# Reshaping a nanobody against a PemK/MazF family toxin

The target was a PemK/MazF family toxin from a type II toxin-antitoxin system.

Target sequence: MNLKMLKRSSLALAKATEYIGKLMTAKFPYYNNQENRIKFKKRPILIIGVEKKQFPCDVTVLPVSKVSHKRHIHPEFDVEVSGNKCKQLKLHHSPSYIRTHKIATVHSSDIGHTIISDMRTIDKELFDHIKASHHKFVKNILFQ

Starting nanobody sequence: EVQLVESGGGLVQAGGSLRLSCVASGIDISDDELAWYRQPPGNERDWVATIYETATNYADSVKGRFTVSRDNAKNTLYLQMNSLEPEDTATYYCWDDDEEIWGQGTLVTVSS

Predicted complex (target, then binder):
């Protein structure tokens, strides 16, 4: 067994709180119809929280997606980013959606080394809006 | 069969340049997060550079000297290595982070 592969993450020795607000990549499962099996694909994610001050740890993320089927766009909780903002954030697809209702927890070992951009630095108001949107979603679920 | 094959390694004098290639076959790497790692003699394999779409990141030891790039039409990842130093001597490996596949490696030796 190659222990280096199991412990090699760009985040292994880094302070985790510095990554809150960064757009990065995380590995997500999908079903591959051609190969008839589950495979994994790197997807853009926004880090909104961390379990501990130091990696390795779990991180809380919101997925970033082009949302291929328009009927799946949530009118309230999918935050749209398009045009020049996509260029500033270095997001390949315009529009892209930060899906504030689709929170996930991923271990830092499943996060790639690539830093797409730092949303908190580039547009703090957008980052705060995204967090507020997620907070509202959680309140809606918990206090129906 | 799915393979990543590195090439372009060799012997170079300090201050010189090399360009490494990693050609993928049996798999389309266009949307994958790709990386270069290196293993110096007698040491562990260390991260060098990554690329996802157009975003890149580098280890501090190579920033400003190395450039990672990709050509999706050729299904190929590149590493341009400039201002090479003896401490850059290593076997260089291509890594597909999505598929978790290593290449076979290409040896770079930098002499003083």
């Amino acid at each position: 067994m190659n222990l280096k592969m199991l412990k090699r993450s760009s985040l292994a020795l880094a302070k985790a709180t510095e990554y809150i607000g960064k757009l990065m990549t995380a590995k997500f499962p999908y079903y591959n119809n051609q190969e008839n099996r589950i495979k994994f694909k790197k997807r853009p994610i926004l880090i909104i929280g961390v379990e501990k001050k130091q990696f390795p740890c779990d991180v809380t993320v919101l997925p970033v997606s082009k949302v291929s089927h328009k009927r799946h766009i949530h009118p309230e909780f999918d935050v749209e980013v398009s045009g020049n903002k996509c260029k500033q954030l270095k997001l390949h697809h315009s529009p892209s959606y930060i899906r504030t209702h689709k929170i996930a927890t991923v271990h830092s070992s499943d996060i790639g080394h690539t830093i797409i951009s730092d949303m908190r630095t580039i547009d703090k108001e957008l980052f705060d809006h995204i967090k507020a949107s997620h907070h509202k979603f959680v309140k809606n679920i918990l206090f129906q | 069969e799915v393979q990543l094959v590195e090439s372009g390694g060799g012997l170079v004098q300090a201050g010189g340049s090399l360009r490494l290639s990693c050609v993928a076959s049996g798999i389309d790497i266009s949307d994958d997060e790709l990386a270069w790692y290196r293993q110096p003699p007698g040491n562990e394999r260390d991260w060098v550079a990554t690329i996802y779409e157009t975003a890149t990141n580098y280890a501090d030891s190579v920033k400003g000297r190395f450039t990672v790039s990709r050509d999706n039409a050729k299904n190929t990842l590149y590493l341009q290595m400039n201002s090479l130093e003896p401490e850059d001597t290593a076997t260089y490996y291509c890594w597909d982070d999505d598929e978790e596949i290593w290449g076979q490696g290409t040896l770079v030796t930098v002499s003083s």

All structures and binding effects described here were predicted by computation, and none was measured.

## CDR3 and CDR1 at the target's K42

The first step, D97H in the binder's CDR3 (numbered sequentially along the chain), was predicted to weaken binding greatly. D97 had formed a salt bridge with target K42 and a backbone hydrogen bond to target K27. With histidine, the nanobody could not be placed reliably, perhaps because a mostly neutral ring cannot balance a lysine's charge. The starting design remained the running best.

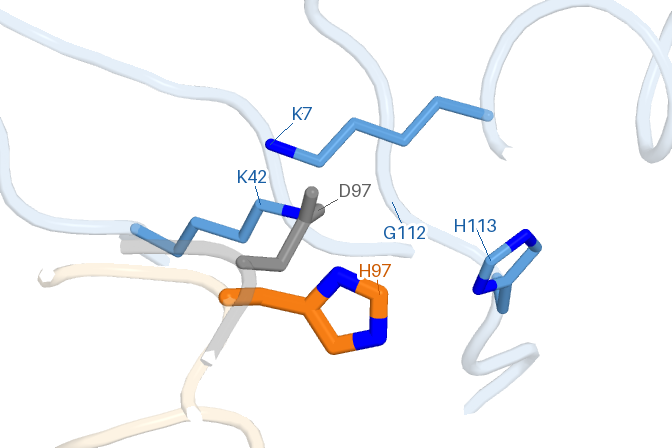
D97H near target K7, K42, G112 and H113, with the old side chain gray, the new one orange and target residues blue. In every panel, a dashed line is a polar contact in that particular model; the text follows the consensus of the predictions, so the two can differ.

Next door, D98I left predicted binding about the same and was not kept. Aspartate had rested against target K41 and K42, hydrogen bonding to the latter's backbone. Isoleucine lost that bond but also reached target F40, while binder D32 lost its salt bridge to target K41. Gains and losses may have cancelled.

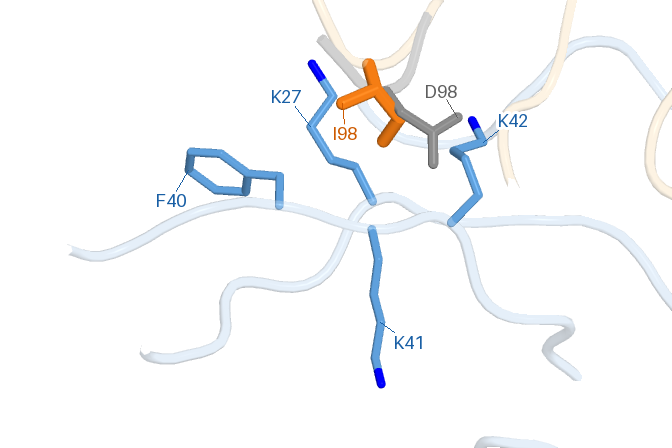
D98I beside target K27, F40, K41 and K42.

In CDR1, E33P was far inferior by the score. The glutamate had linked several parts of the target, pairing with K42 and hydrogen bonding to T25 and T114. Proline can do neither and also constrains the backbone, which may explain why no dependable binding arrangement emerged.

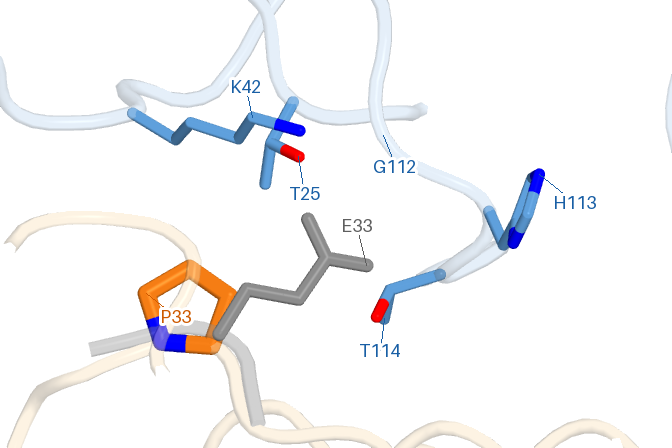
E33P among target T25, K42, G112, H113 and T114.

## The loops facing the target's T114 and K27

The CDR2 replacement T50S was predicted to boost binding and entered the running best. Threonine had leaned on target H113 and hydrogen bonded to target T114. Serine gave up the H113 contact, kept the bond and added another to the T114 backbone. Removing the methyl group plausibly let the hydroxyl settle into a better position. Elsewhere, binder Y37 met target K7 and binder E100 paired with target K4, although binder W47 lost its hydrogen bond to H113.

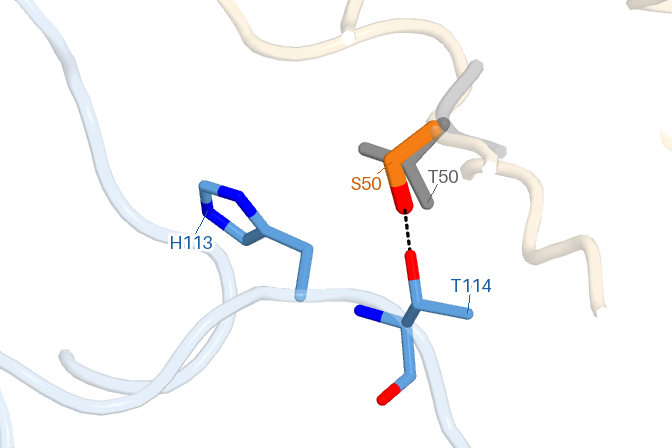
T50S with target H113 and T114.

Together, E99A/E100L in CDR3 were predicted to diminish binding sharply. E99 had made a salt bridge with target K39, and E100 with target K4 and K27. Alanine held no lasting contact, and leucine only grazed K27. Removing negative charge beside these lysines was the likely cost, though neither replacement was tested alone.

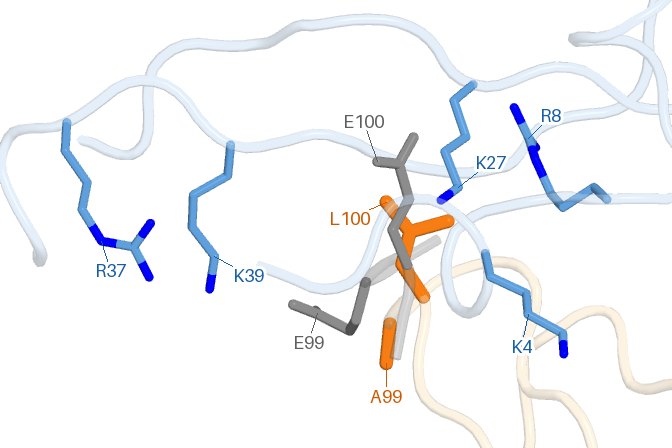
E99A/E100L near target K4, R8, K27, R37 and K39.

By the score, E33Q/D98K was far inferior to the running best. Binder E33 had paired with target K42, and binder D98 had lain against target K41 and K42. The variant had no trustworthy placement. Neutralizing one acid and reversing the other's charge probably suited these lysines poorly, but the two effects could not be separated.

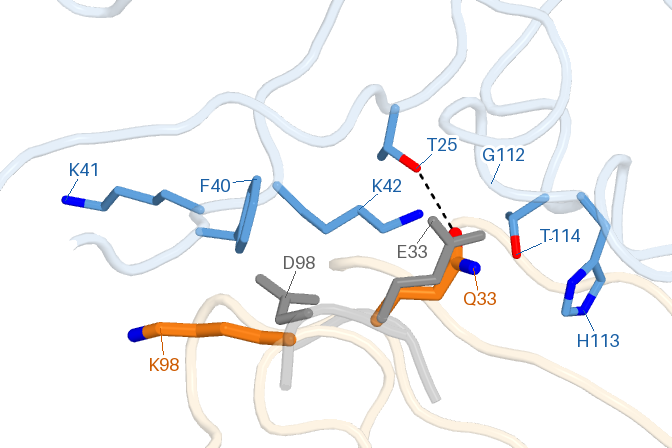
E33Q/D98K with target T25, F40, K41, K42, H113 and T114.

A large weakening of binding was predicted for I51Y in CDR2. Both isoleucine and tyrosine merely brushed target T114, so the contacts did not explain the result. The larger ring may have disturbed the nanobody's own packing beneath the loop.

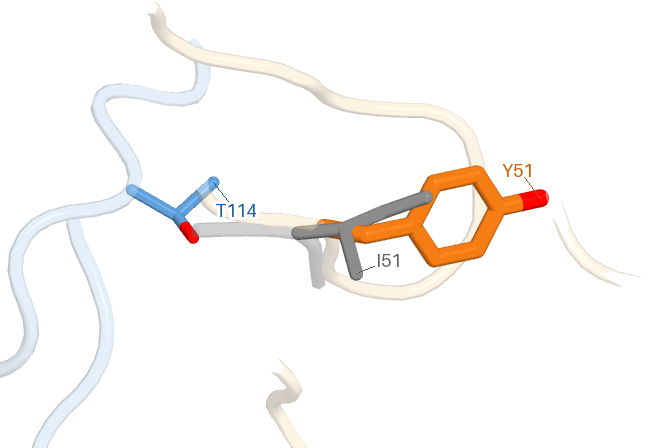
I51Y next to target T114.

The neighboring replacement, Y52M, was predicted to diminish binding severely. Tyrosine had nestled against target T25, P44, T114 and I116, whereas the methionine variant had no reliable position on the toxin. A flexible chain, although hydrophobic, apparently could not stand in for a broad, rigid ring.

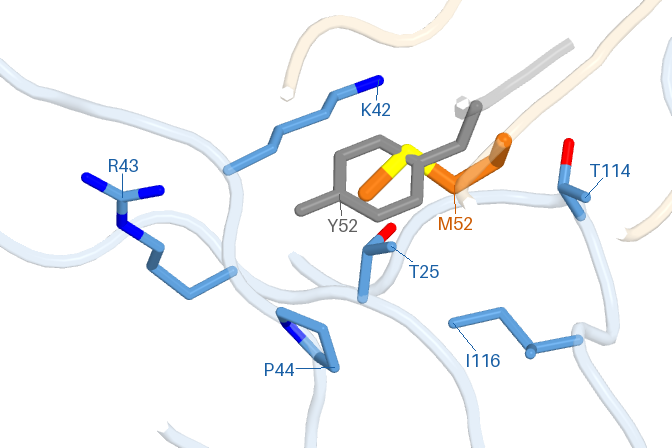
Y52M among target T25, K42, R43, P44, T114 and I116.

Back in CDR3, W95F/E100D was superior by the score, and both replacements joined T50S in the running best. Tryptophan had pressed against target K7, which phenylalanine only skimmed. Glutamate's salt bridges to target K4 and K27 likewise gave way to faint contacts from aspartate. Both side chains became smaller while staying aromatic and acidic, respectively. These lighter contacts did not account for the gain, and neither replacement could be credited alone.

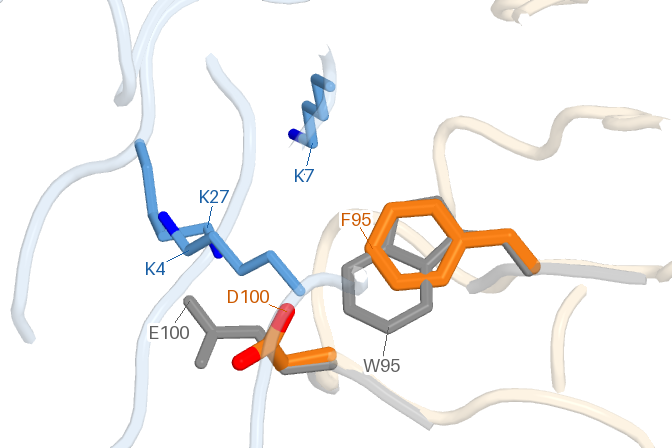
W95F/E100D near target K4, K7 and K27.

Revisiting CDR2 with S50N was predicted to weaken binding markedly. Asparagine still hydrogen bonded to target T114, but it lost serine's bond to that residue's backbone and leaned on target H113, much as threonine had. Binder W47 also lost its contact with H113. The three residues tried here suggested a tight site best served by a small hydroxyl side chain.

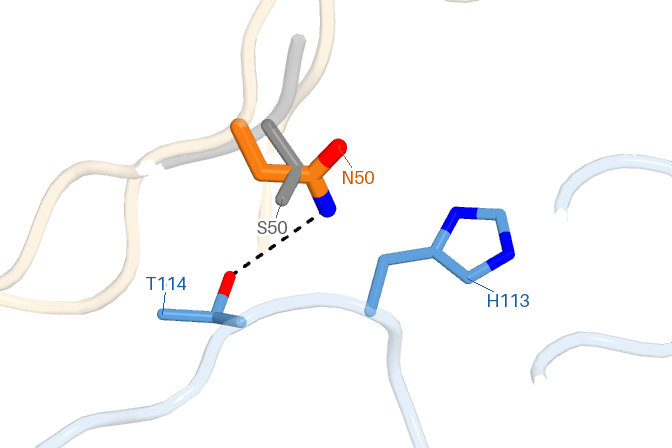
S50N with target H113 and T114.

## The target's K41 and the edges of the interface

The step D32G/F95L, spanning CDR1 and CDR3, proved far inferior by the score. Glycine gave up the salt bridge from D32 to target K41, and leucine lost phenylalanine's light touch on target K7. Binder D31 paired with K41 instead, evidently without making up the difference. A looser CDR1 or the missing aromatic ring could each have contributed.

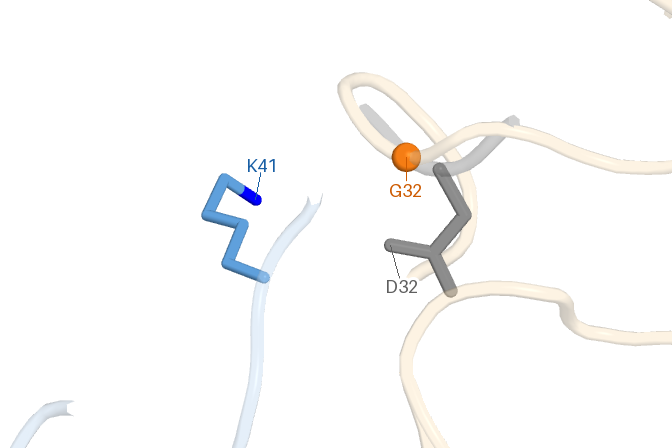
D32G beside target K41.

T56M/D100P was predicted to diminish binding. In CDR2, methionine stayed at the fringe of target T114 and I115, as threonine had. In CDR3, proline lost aspartate's faint contacts with target K4 and K27. The lost charge or a stiffened backbone may have mattered, but an effect of the methionine could not be excluded.

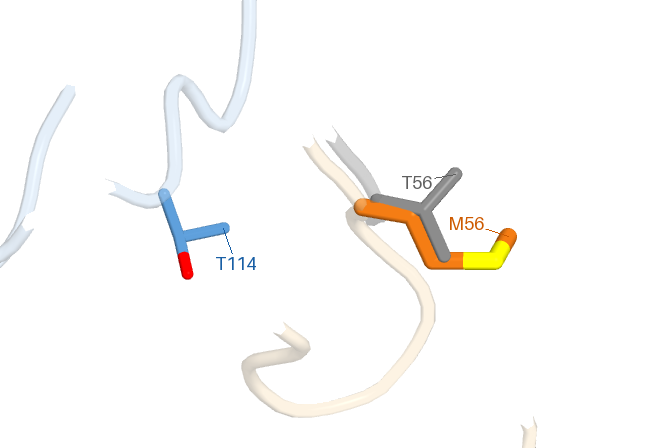
T56M next to target T114.

With D98Q, binding was predicted to weaken substantially. In the running best, binder D98 by now formed a salt bridge with target K41. Glutamine hydrogen bonded to the backbones of target F40 and K42 but had no charge to offer K41, and binder D32 lost its own bridge to that lysine. Neutral hydrogen bonds seemed a poor exchange for these charge pairs.

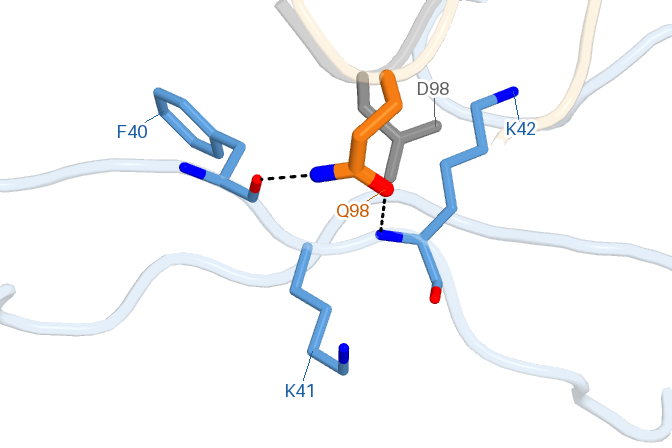
D98Q with target F40, K41 and K42.

D98I was then tried again, now alongside T50S/W95F/E100D, and was far inferior by the score. Isoleucine lay against target K27, K41 and K42, but the salt bridges from binder D98 and D32 to K41 disappeared, as did the one from binder E99 to target K39. The same replacement had been neutral in the starting design, where D98 had no salt bridge to lose. Its cost therefore appeared to depend on what the surrounding design allowed the aspartate to do.

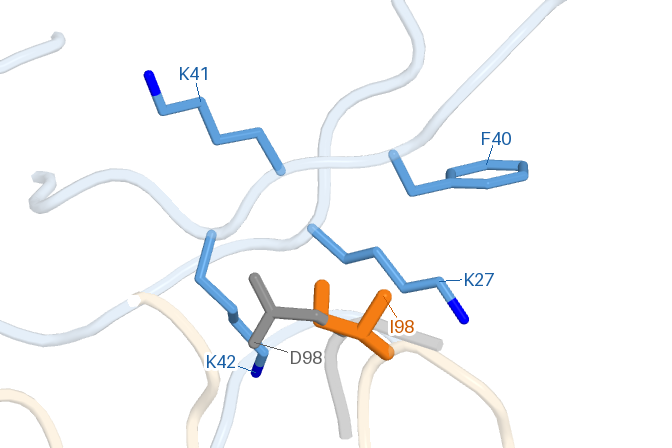
D98I among target K27, F40, K41 and K42.

## CDR2 along the target's I115, I116 and H92

The CDR2 replacement N57T was predicted to strengthen binding and was carried into the running best. Asparagine had hydrogen bonded to the backbone of target H113. Threonine bonded to the backbone of target I115 instead and fitted against both that residue and target T114. Its short, branched side chain probably helped by supplying a hydroxyl and a nonpolar surface together.

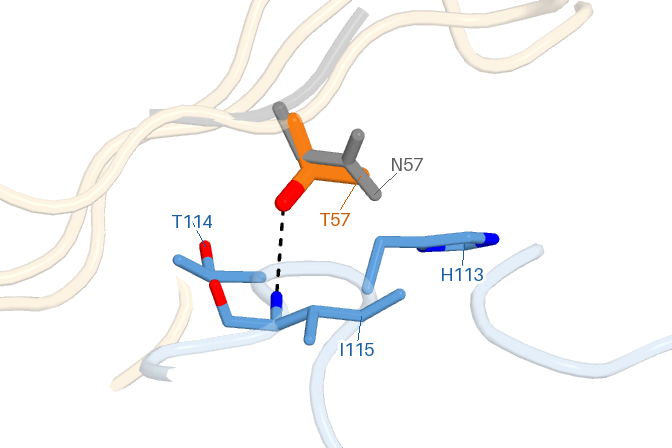
N57T beside target H113, T114 and I115.

For Y52R, binding was predicted to diminish steeply. Tyrosine had still covered target T25, P44, T114 and I116, and with arginine the complex could not be modelled with any certainty. Together with the methionine result, this suggested that the patch favored an aromatic ring over a long, flexible chain, whether charged or not.

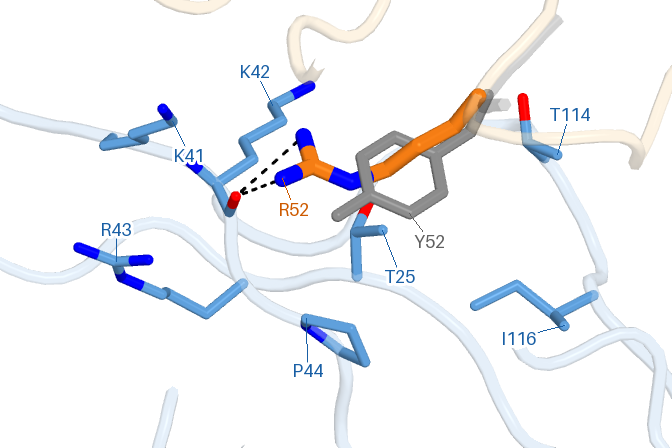
Y52R among target T25, K41, K42, R43, P44, T114 and I116.

Changing CDR2 and CDR3 together, E53N/D97Q was far inferior by the score. Asparagine kept glutamate's contact with target H92 and added a hydrogen bond to the backbone of target K90. Glutamine kept the backbone bond from position 97 to target K27 but lost the salt bridge with target K42. The nanobody shifted: its D98 paired with K42, its D32 lost the bridge to target K41, and its S50 released the backbone of target T114. As with D97H, losing the acid at 97 was a plausible cause, although this step did not isolate it.

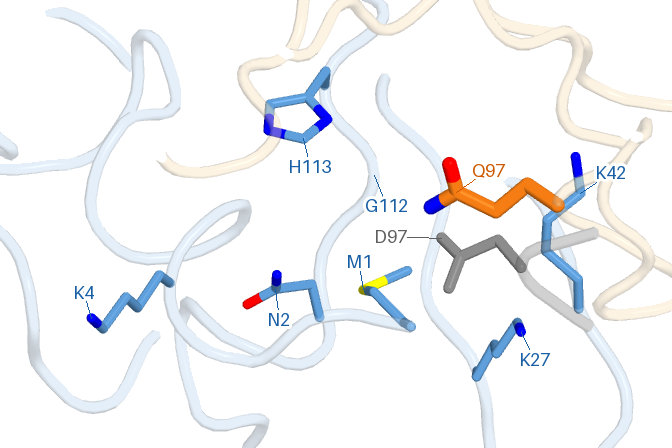
D97Q near target K4, K27, K42, G112 and H113.

## The whole interface

The best design overall carried T50S/N57T/W95F/E100D. It was far superior to the starting design by the score, and its interface was modelled with confidence. In that model, binder D100 formed a salt bridge with target K27.

Final nanobody sequence: EVQLVESGGGLVQAGGSLRLSCVASGIDISDDELAWYRQPPGNERDWVASIYETATTYADSVKGRFTVSRDNAKNTLYLQMNSLEPEDTATYYCFDDDEDIWGQGTLVTVSS

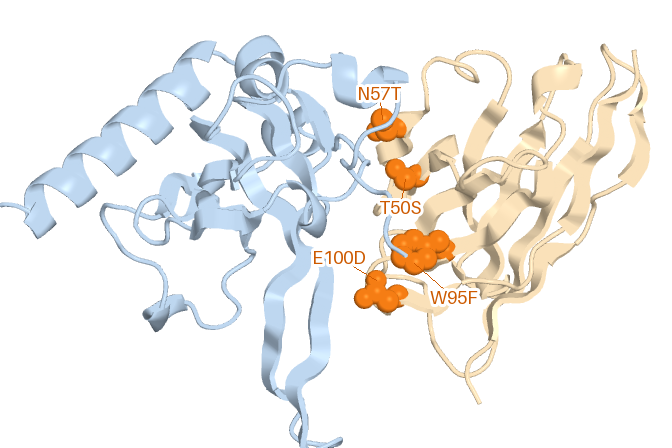
The final complex, with the target pale blue, the binder pale orange and the side chains that differ from the start shown as orange spheres.

The predictions favored a binder that met this target's lysines with acids: E33 and D97 at target K42, D32 and D98 at target K41, and D100 at target K27. Along target T114 to I116, they favored an aromatic tyrosine at binder position 52 and small hydroxyl side chains able to reach the target's backbone, namely serine at 50 and threonine at 57. Phenylalanine at binder position 95 and aspartate at 100 were favored as a pair.

The changes to avoid, by these predictions, were a flexible chain in place of the ring at binder position 52, a larger side chain at 50 and a bulky ring at 51. Removing acids from CDR1 or CDR3 was also disfavored, since every step that left a salt-bridging position there without its negative charge was predicted to weaken binding greatly.